Designing a nanobody against Spo0A

The target is the C-terminal part of sporulation initiation factor Spo0A, from Clostridia.

Target sequence: MTKQEKAEGEHMRKVYRLIRQLGMTSKYKGYYYVAEAVMMSMELQDYPIKITKDIYPHLAKKFKSTPVNIEHDIRTVINVCWTANKETMDRIAGYPLRYRPTNSEFVDMLAYYLVQTEYEEEEEQNPLMGNPQFKACQNLSGGL

Starting nanobody, numbered sequentially like the target: EVQLVESGGGLVQAGGSLRLSCVASGIGSSLNDAAWYRQPPGNERDWVATIRNGKPYYADSVKGRFTVSRDNAKNTLYLQMNSLEPEDTATYYCWDIVKEIWGQGTLVTVSS

A model of the two together, with the target as the first chain:
Amino acid sequence: MTKQEKAEGEHMRKVYRLIRQLGMTSKYKGYYYVAEAVMMSMELQDYPIKITKDIYPHLAKKFKSTPVNIEHDIRTVINVCWTANKETMDRIAGYPLRYRPTNSEFVDMLAYYLVQTEYEEEEEQNPLMGNPQFKACQNLSGGL
Amino acid sequence: EVQLVESGGGLVQAGGSLRLSCVASGIGSSLNDAAWYRQPPGNERDWVATIRNGKPYYADSVKGRFTVSRDNAKNTLYLQMNSLEPEDTATYYCWDIVKEIWGQGTLVTVSS
């Protein structure tokens, strides 16, 4: 098993763990679609990804559905999370959400949360992996 | 272990201004994604403002009067509070979104 395959398996487990905390279960088709969409968003954090153009067609092909049905099935699970676990959604967002997030907002919100959580965990366990030069490059880019 | 320490609270007259600070300490101390909450006397803790992924968010009651910001070089979260009203009287808390830890709070009292 390659290092990339091992890392992807670990990310997928973290994605499903978070999705289950939100109250999604495998009885919803959107459970699997959200997981794949979040993985795609985590891999391409620095590039603009458009859910309609980039994610829905991929999911439709992989799961033998249509982009319209993918959109609907994702929206369905977001509605479930909104109704049953809004407090958890707000915690992940970092502020009280006024409106149910769009499919794109929800996927981006989960992907960002997981990337930041993983980064903080790696720094805590392995301080040298949070090399100041690596952080400084990111900060200089943001600060210039 | 990470600890958050708020400062800058105090007594101010209505219409005045205060600037709150929150400093994170410990290994992996970062306030890249953080929020301000407040607890008015005898009430529950209310959300005030958040900075997440470089973007600020505000409760309706403070929008236009309060500004949340972060100093990357100091790993410090700020809350600039202008046009203060007696209803802003509360203990203000810093919250690290990722680590899910609270600061100890700083008291703000706005007198009429």

Every structure and binding outcome here is a computed prediction, not a laboratory measurement.

What does Ser29Val do in the binder's CDR1 loop, where the serine has no lasting contact with the target? The change is predicted to be tolerated, with no clear gain, and is not kept. The binder shifts its pose, but valine finds no stable partner either.

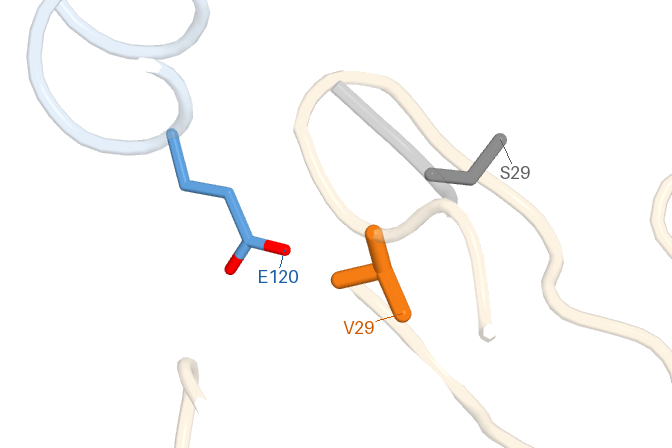
Ser29Val near target Glu120, with the old binder overlaid on the new pose, the old side chain gray, the new one orange and target residues blue. In every panel, a dashed line is a polar contact in that particular model; the text goes by what most predictions agree on, which may be fewer bonds.

How does Tyr57Leu fare in CDR2, where the tyrosine rests against target Tyr95? It is predicted to weaken binding, and the starting sequence remains the working design. No reliable placement emerges for the binder. Leucine is hydrophobic, but probably cannot replace the flat face that one aromatic ring offers another.

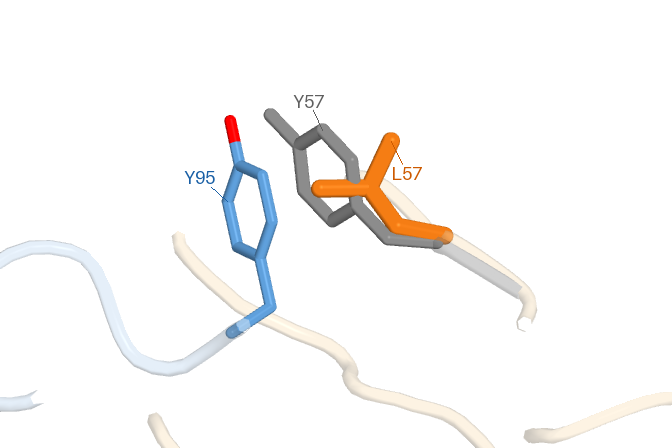
Tyr57Leu beside target Tyr95, overlaid on the earlier pose.

What about Tyr57Gly, at the same contact with target Tyr95? The modelled interface deteriorates sharply, and the change is dropped. The pose is again uncertain. Glycine removes the side chain and adds flexibility, which may explain why it costs more than leucine.

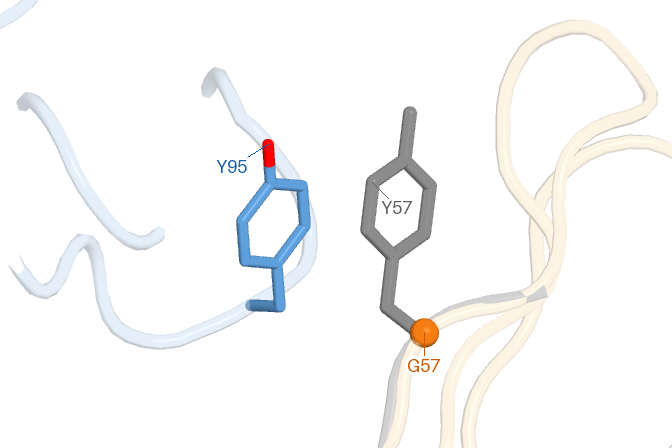
Tyr57Gly beside target Tyr95, overlaid on the earlier pose.

What follows from Ile97Gln in CDR3, where isoleucine lies against target Gly94? The predicted effect is negative, so isoleucine stays. The pose moves, and glutamine hydrogen-bonds to the backbone of target Arg91 and Ile92. These bonds apparently do not repay the lost nonpolar fit, perhaps because polar groups must shed water to form them.

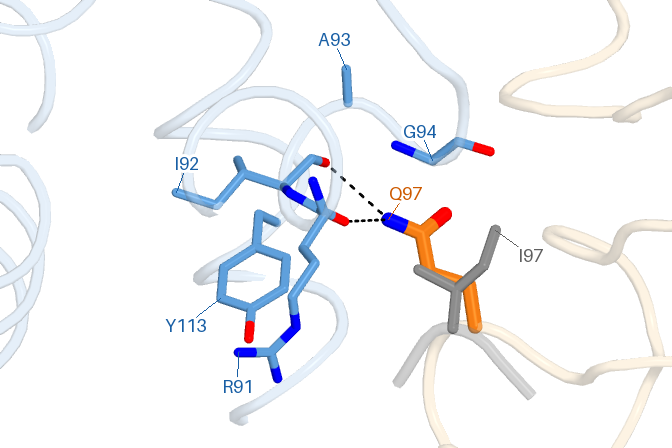
Ile97Gln among target Arg91, Ile92 and Gly94.

How do Asn53Tyr and Val98Ala work together? Asn53 in CDR2 touches target Tyr112, while Val98 in CDR3 meets target Gln116, Thr117 and Glu120. The pair is predicted to be very damaging and is discarded. With no dependable pose, crowding by tyrosine and a gap left by alanine are both plausible but cannot be separated.

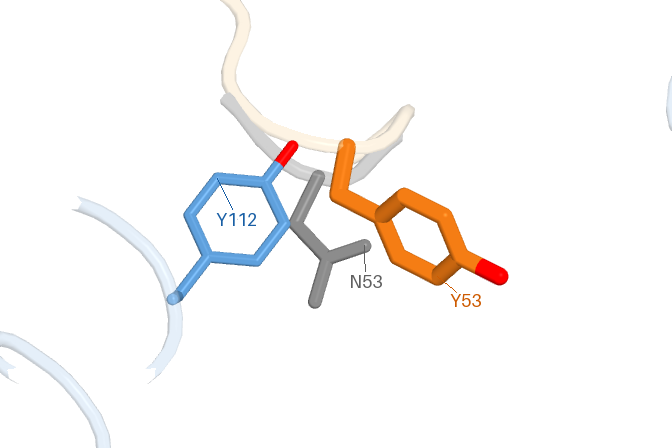
Asn53Tyr beside target Tyr112, overlaid on the earlier pose.

And Asn53Phe alone, replacing that asparagine against target Tyr112? It is predicted to diminish binding greatly, so asparagine remains. The binder has no convincing placement. Both designs with a ring here fare badly, suggesting that this spot suits a small polar side chain.

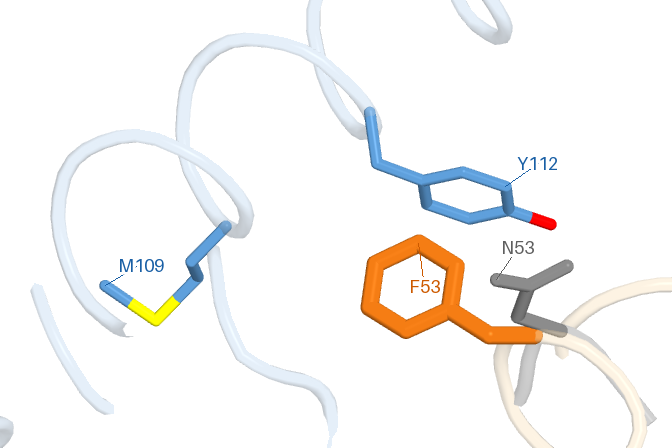
Asn53Phe near target Met109 and Tyr112, overlaid on the earlier pose.

What happens with Lys99Tyr in CDR3, where lysine only grazes target Glu120 and Glu124? The predicted effect is strongly negative, and lysine is retained. The pose becomes unreliable. Charges attract over a distance, so lysine may contribute more beside these acids than its light contact implies.

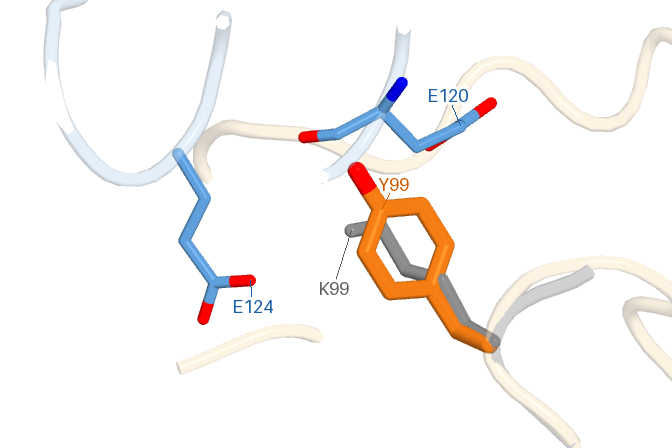
Lys99Tyr near target Glu120 and Glu124, overlaid on the earlier pose.

Where does Thr50Asn lead? This CDR2 threonine hydrogen-bonds to the backbone of target Gly94 and nestles against Gly94 and Tyr95. The change is predicted to weaken binding severely and is set aside. No clear pose results. Asparagine can also form hydrogen bonds, but its longer reach probably fits this close backbone contact poorly.

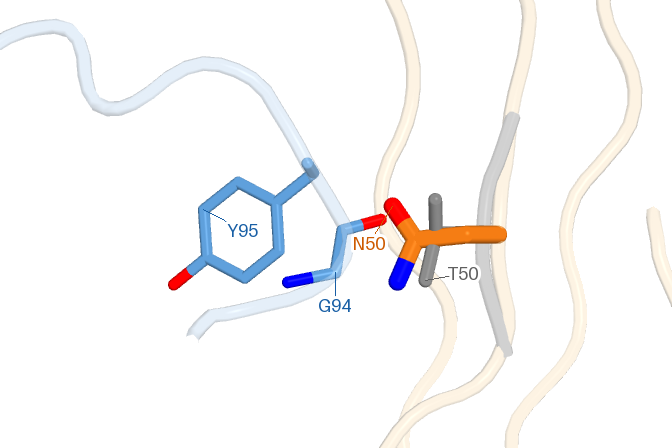
Thr50Asn beside target Gly94 and Tyr95, overlaid on the earlier pose.

What comes of combining Asp33Arg with Tyr57Trp? Asp33 in CDR1 lies against target Tyr112 and hydrogen-bonds to it and to Gln116, while binder Tyr57 meets target Tyr95. The modelled interface deteriorates badly, and neither change is kept. The placement is doubtful, and either the charge reversal or the added bulk at either site could be responsible.

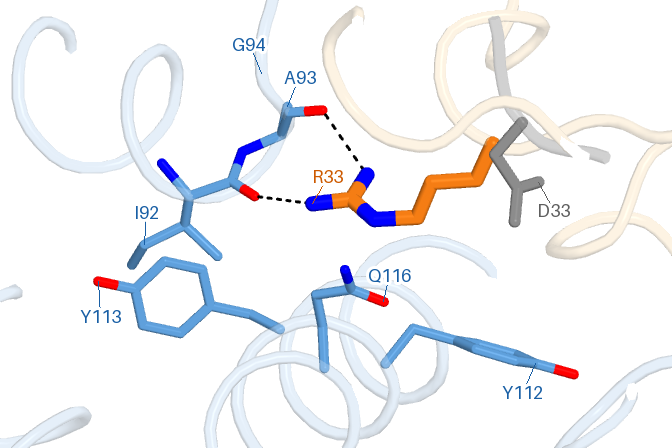
Asp33Arg near target Gly94, Tyr112 and Gln116.

What does Glu100Asp do in CDR3, where glutamate forms a salt bridge with target Arg91? It is predicted to be advantageous and enters the working design. The shorter aspartate holds no persistent contact, while binder Trp95 now touches target Gly94. The loop may settle differently, but the contacts do not fully explain the gain.

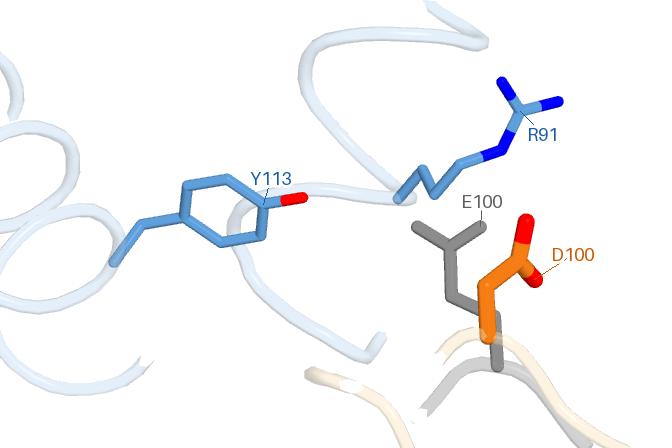
Glu100Asp near target Arg91 and Tyr113.

How does this new working design respond to Thr50Asn with Arg52Leu? Thr50 holds the target's Gly94 and Tyr95, while Arg52, also in CDR2, hydrogen-bonds to the backbone of target Ile92 and Ala93 and leans on Ala93 and Tyr112. The pair is predicted to be highly damaging and is dropped. No trustworthy pose emerges. Leucine cannot make arginine's side-chain hydrogen bonds, but Thr50Asn fared badly alone, so leucine's share is unknown.

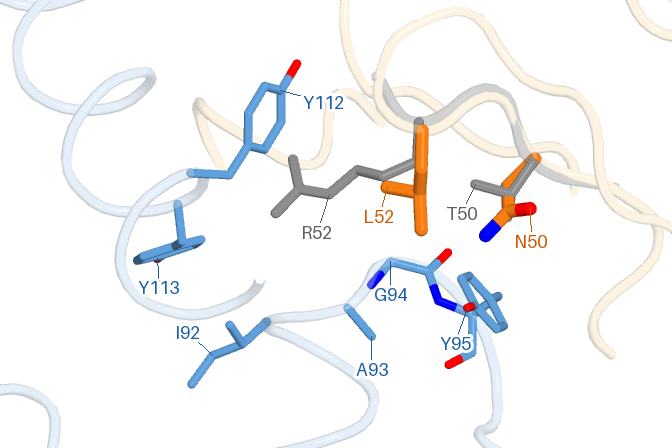
Arg52Leu and Thr50Asn near target Ala93, Gly94, Tyr95 and Tyr112, overlaid on the earlier pose.

What about Asp96Lys, at a CDR3 position with no regular target contact? It is predicted to boost binding and is carried forward alongside Glu100Asp. Lysine forms a salt bridge with target Glu120, although binder Asp33 loses its hydrogen bond to target Gln116. Replacing a negative charge with a long, positive side chain likely suits this acidic helix.

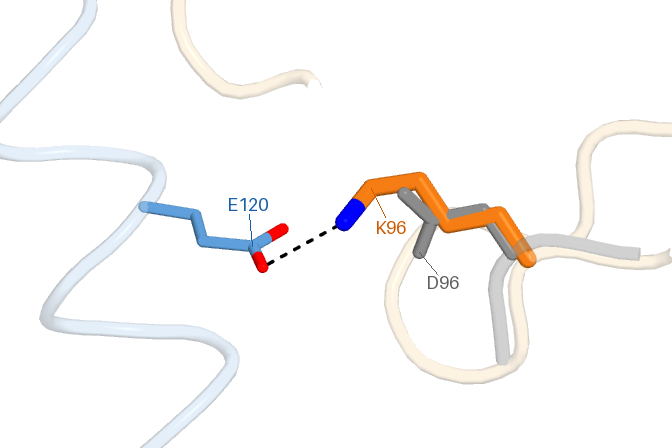
Asp96Lys beside target Glu120.

How do Ile27Arg and Ile97Asn fare together? Ile27 in CDR1 now rests on target Glu124, and Ile97 on target Gly94. The pair is predicted to diminish binding greatly and is not adopted. Arg27 touches target Glu124 and Pro127 without a salt bridge, while Asn97 meets target Tyr113 and hydrogen-bonds to the Arg91 backbone. Binder Ser30 and Asn32 gain contacts, but Asp33 loses its bond to target Tyr112, and binder Thr50 and Trp95 lose packing against target Gly94 and Arg91, respectively. The result echoes Ile97Gln, though neither change is isolated here.

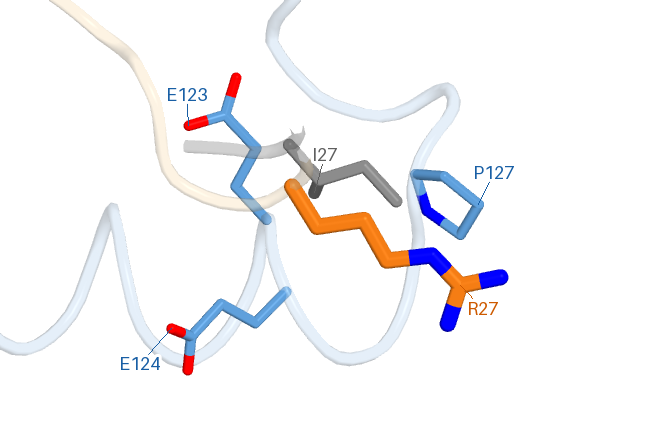
Ile27Arg near target Glu123, Glu124 and Pro127.

What happens when Ser29Val accompanies Asp33Phe? Ser29 still lacks a stable partner, while Asp33 touches and hydrogen-bonds to target Tyr112. The modelled interface improves, and both changes join the working design. Phe33 fits against target Ala93, Gly94, Tyr112 and Tyr113. The Val29 backbone and binder Ser30 hydrogen-bond to target Glu123, and the Ile97 backbone bonds to target Arg91, though binder Thr50 slips off target Tyr95 and binder Trp95 off target Gly94. Covering a largely nonpolar patch with a ring plausibly helps, since Ser29Val alone was neutral earlier, but Asp33Phe is not tried by itself.

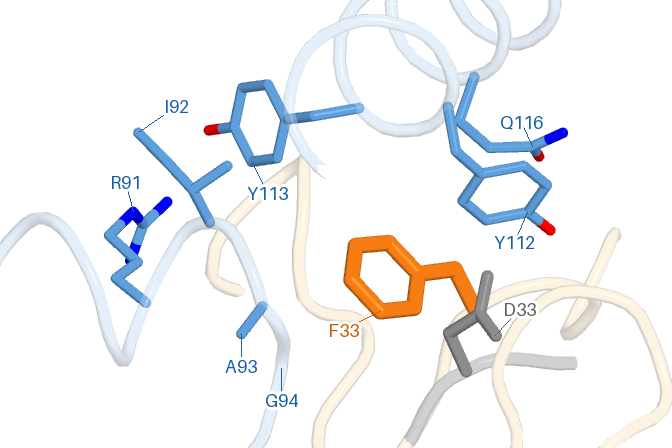
Asp33Phe among target Ala93, Gly94, Tyr112 and Tyr113.

What does Asn32Asp do in CDR1, where asparagine brushes target Tyr112, Gln116 and Tyr119? It is predicted to be tolerated without clear benefit, so the working design stands. Aspartate only skims Tyr112 and Gln116, and its charge seems to find no partner.

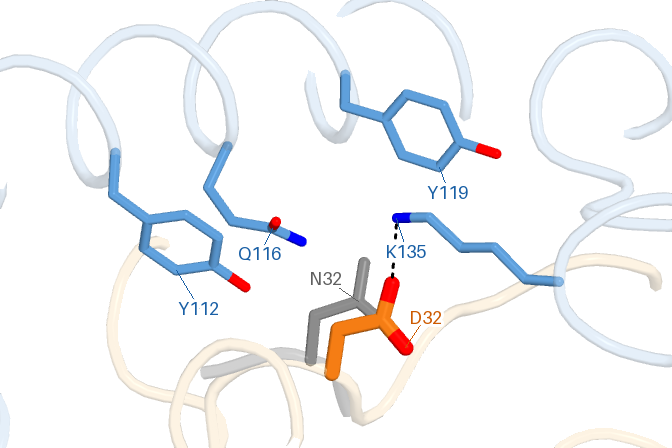
Asn32Asp near target Tyr112, Gln116 and Tyr119.

The best design overall carries Ser29Val, Asp33Phe, Asp96Lys and Glu100Asp. It is predicted to bind far better than the start, with a confidently modelled interface.

Final sequence: EVQLVESGGGLVQAGGSLRLSCVASGIGVSLNFAAWYRQPPGNERDWVATIRNGKPYYADSVKGRFTVSRDNAKNTLYLQMNSLEPEDTATYYCWKIVKDIWGQGTLVTVSS

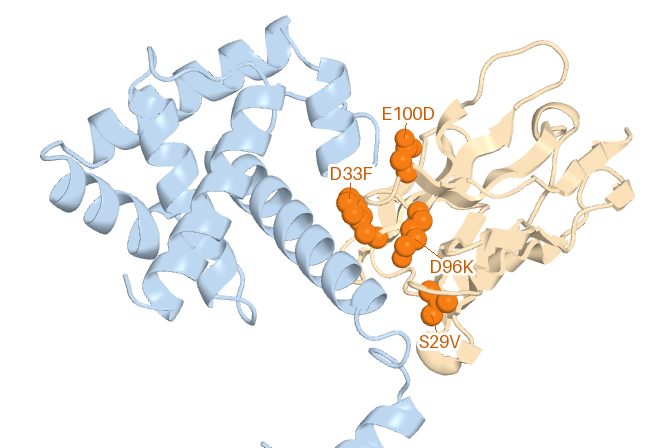
The final complex, with the target pale blue, the binder pale orange and side chains that differ from the start as orange spheres.

What, then, does this target want? Around its Gly94 and Tyr95 loop and neighboring Tyr112, the predictions favor a close fit from the binder: compact Thr50 bonding to the backbone, aromatic Tyr57, nonpolar Ile97, small polar Asn53 and, as introduced with Val29, aromatic Phe33. Binder Arg52 and Val98 also line the interface, while framework Trp47 covers target Tyr95 and Pro96 and Asp60 pairs with target Arg98. Facing the target's acidic Glu120, Glu123 and Glu124, the predictions favor lysines at binder positions 96 and 99, and near target Arg91 they prefer aspartate to glutamate at 100. They argue against shrinking binder Tyr57, placing rings at 53 or 99, lengthening Thr50 to asparagine, or trading Ile97 for a polar amide.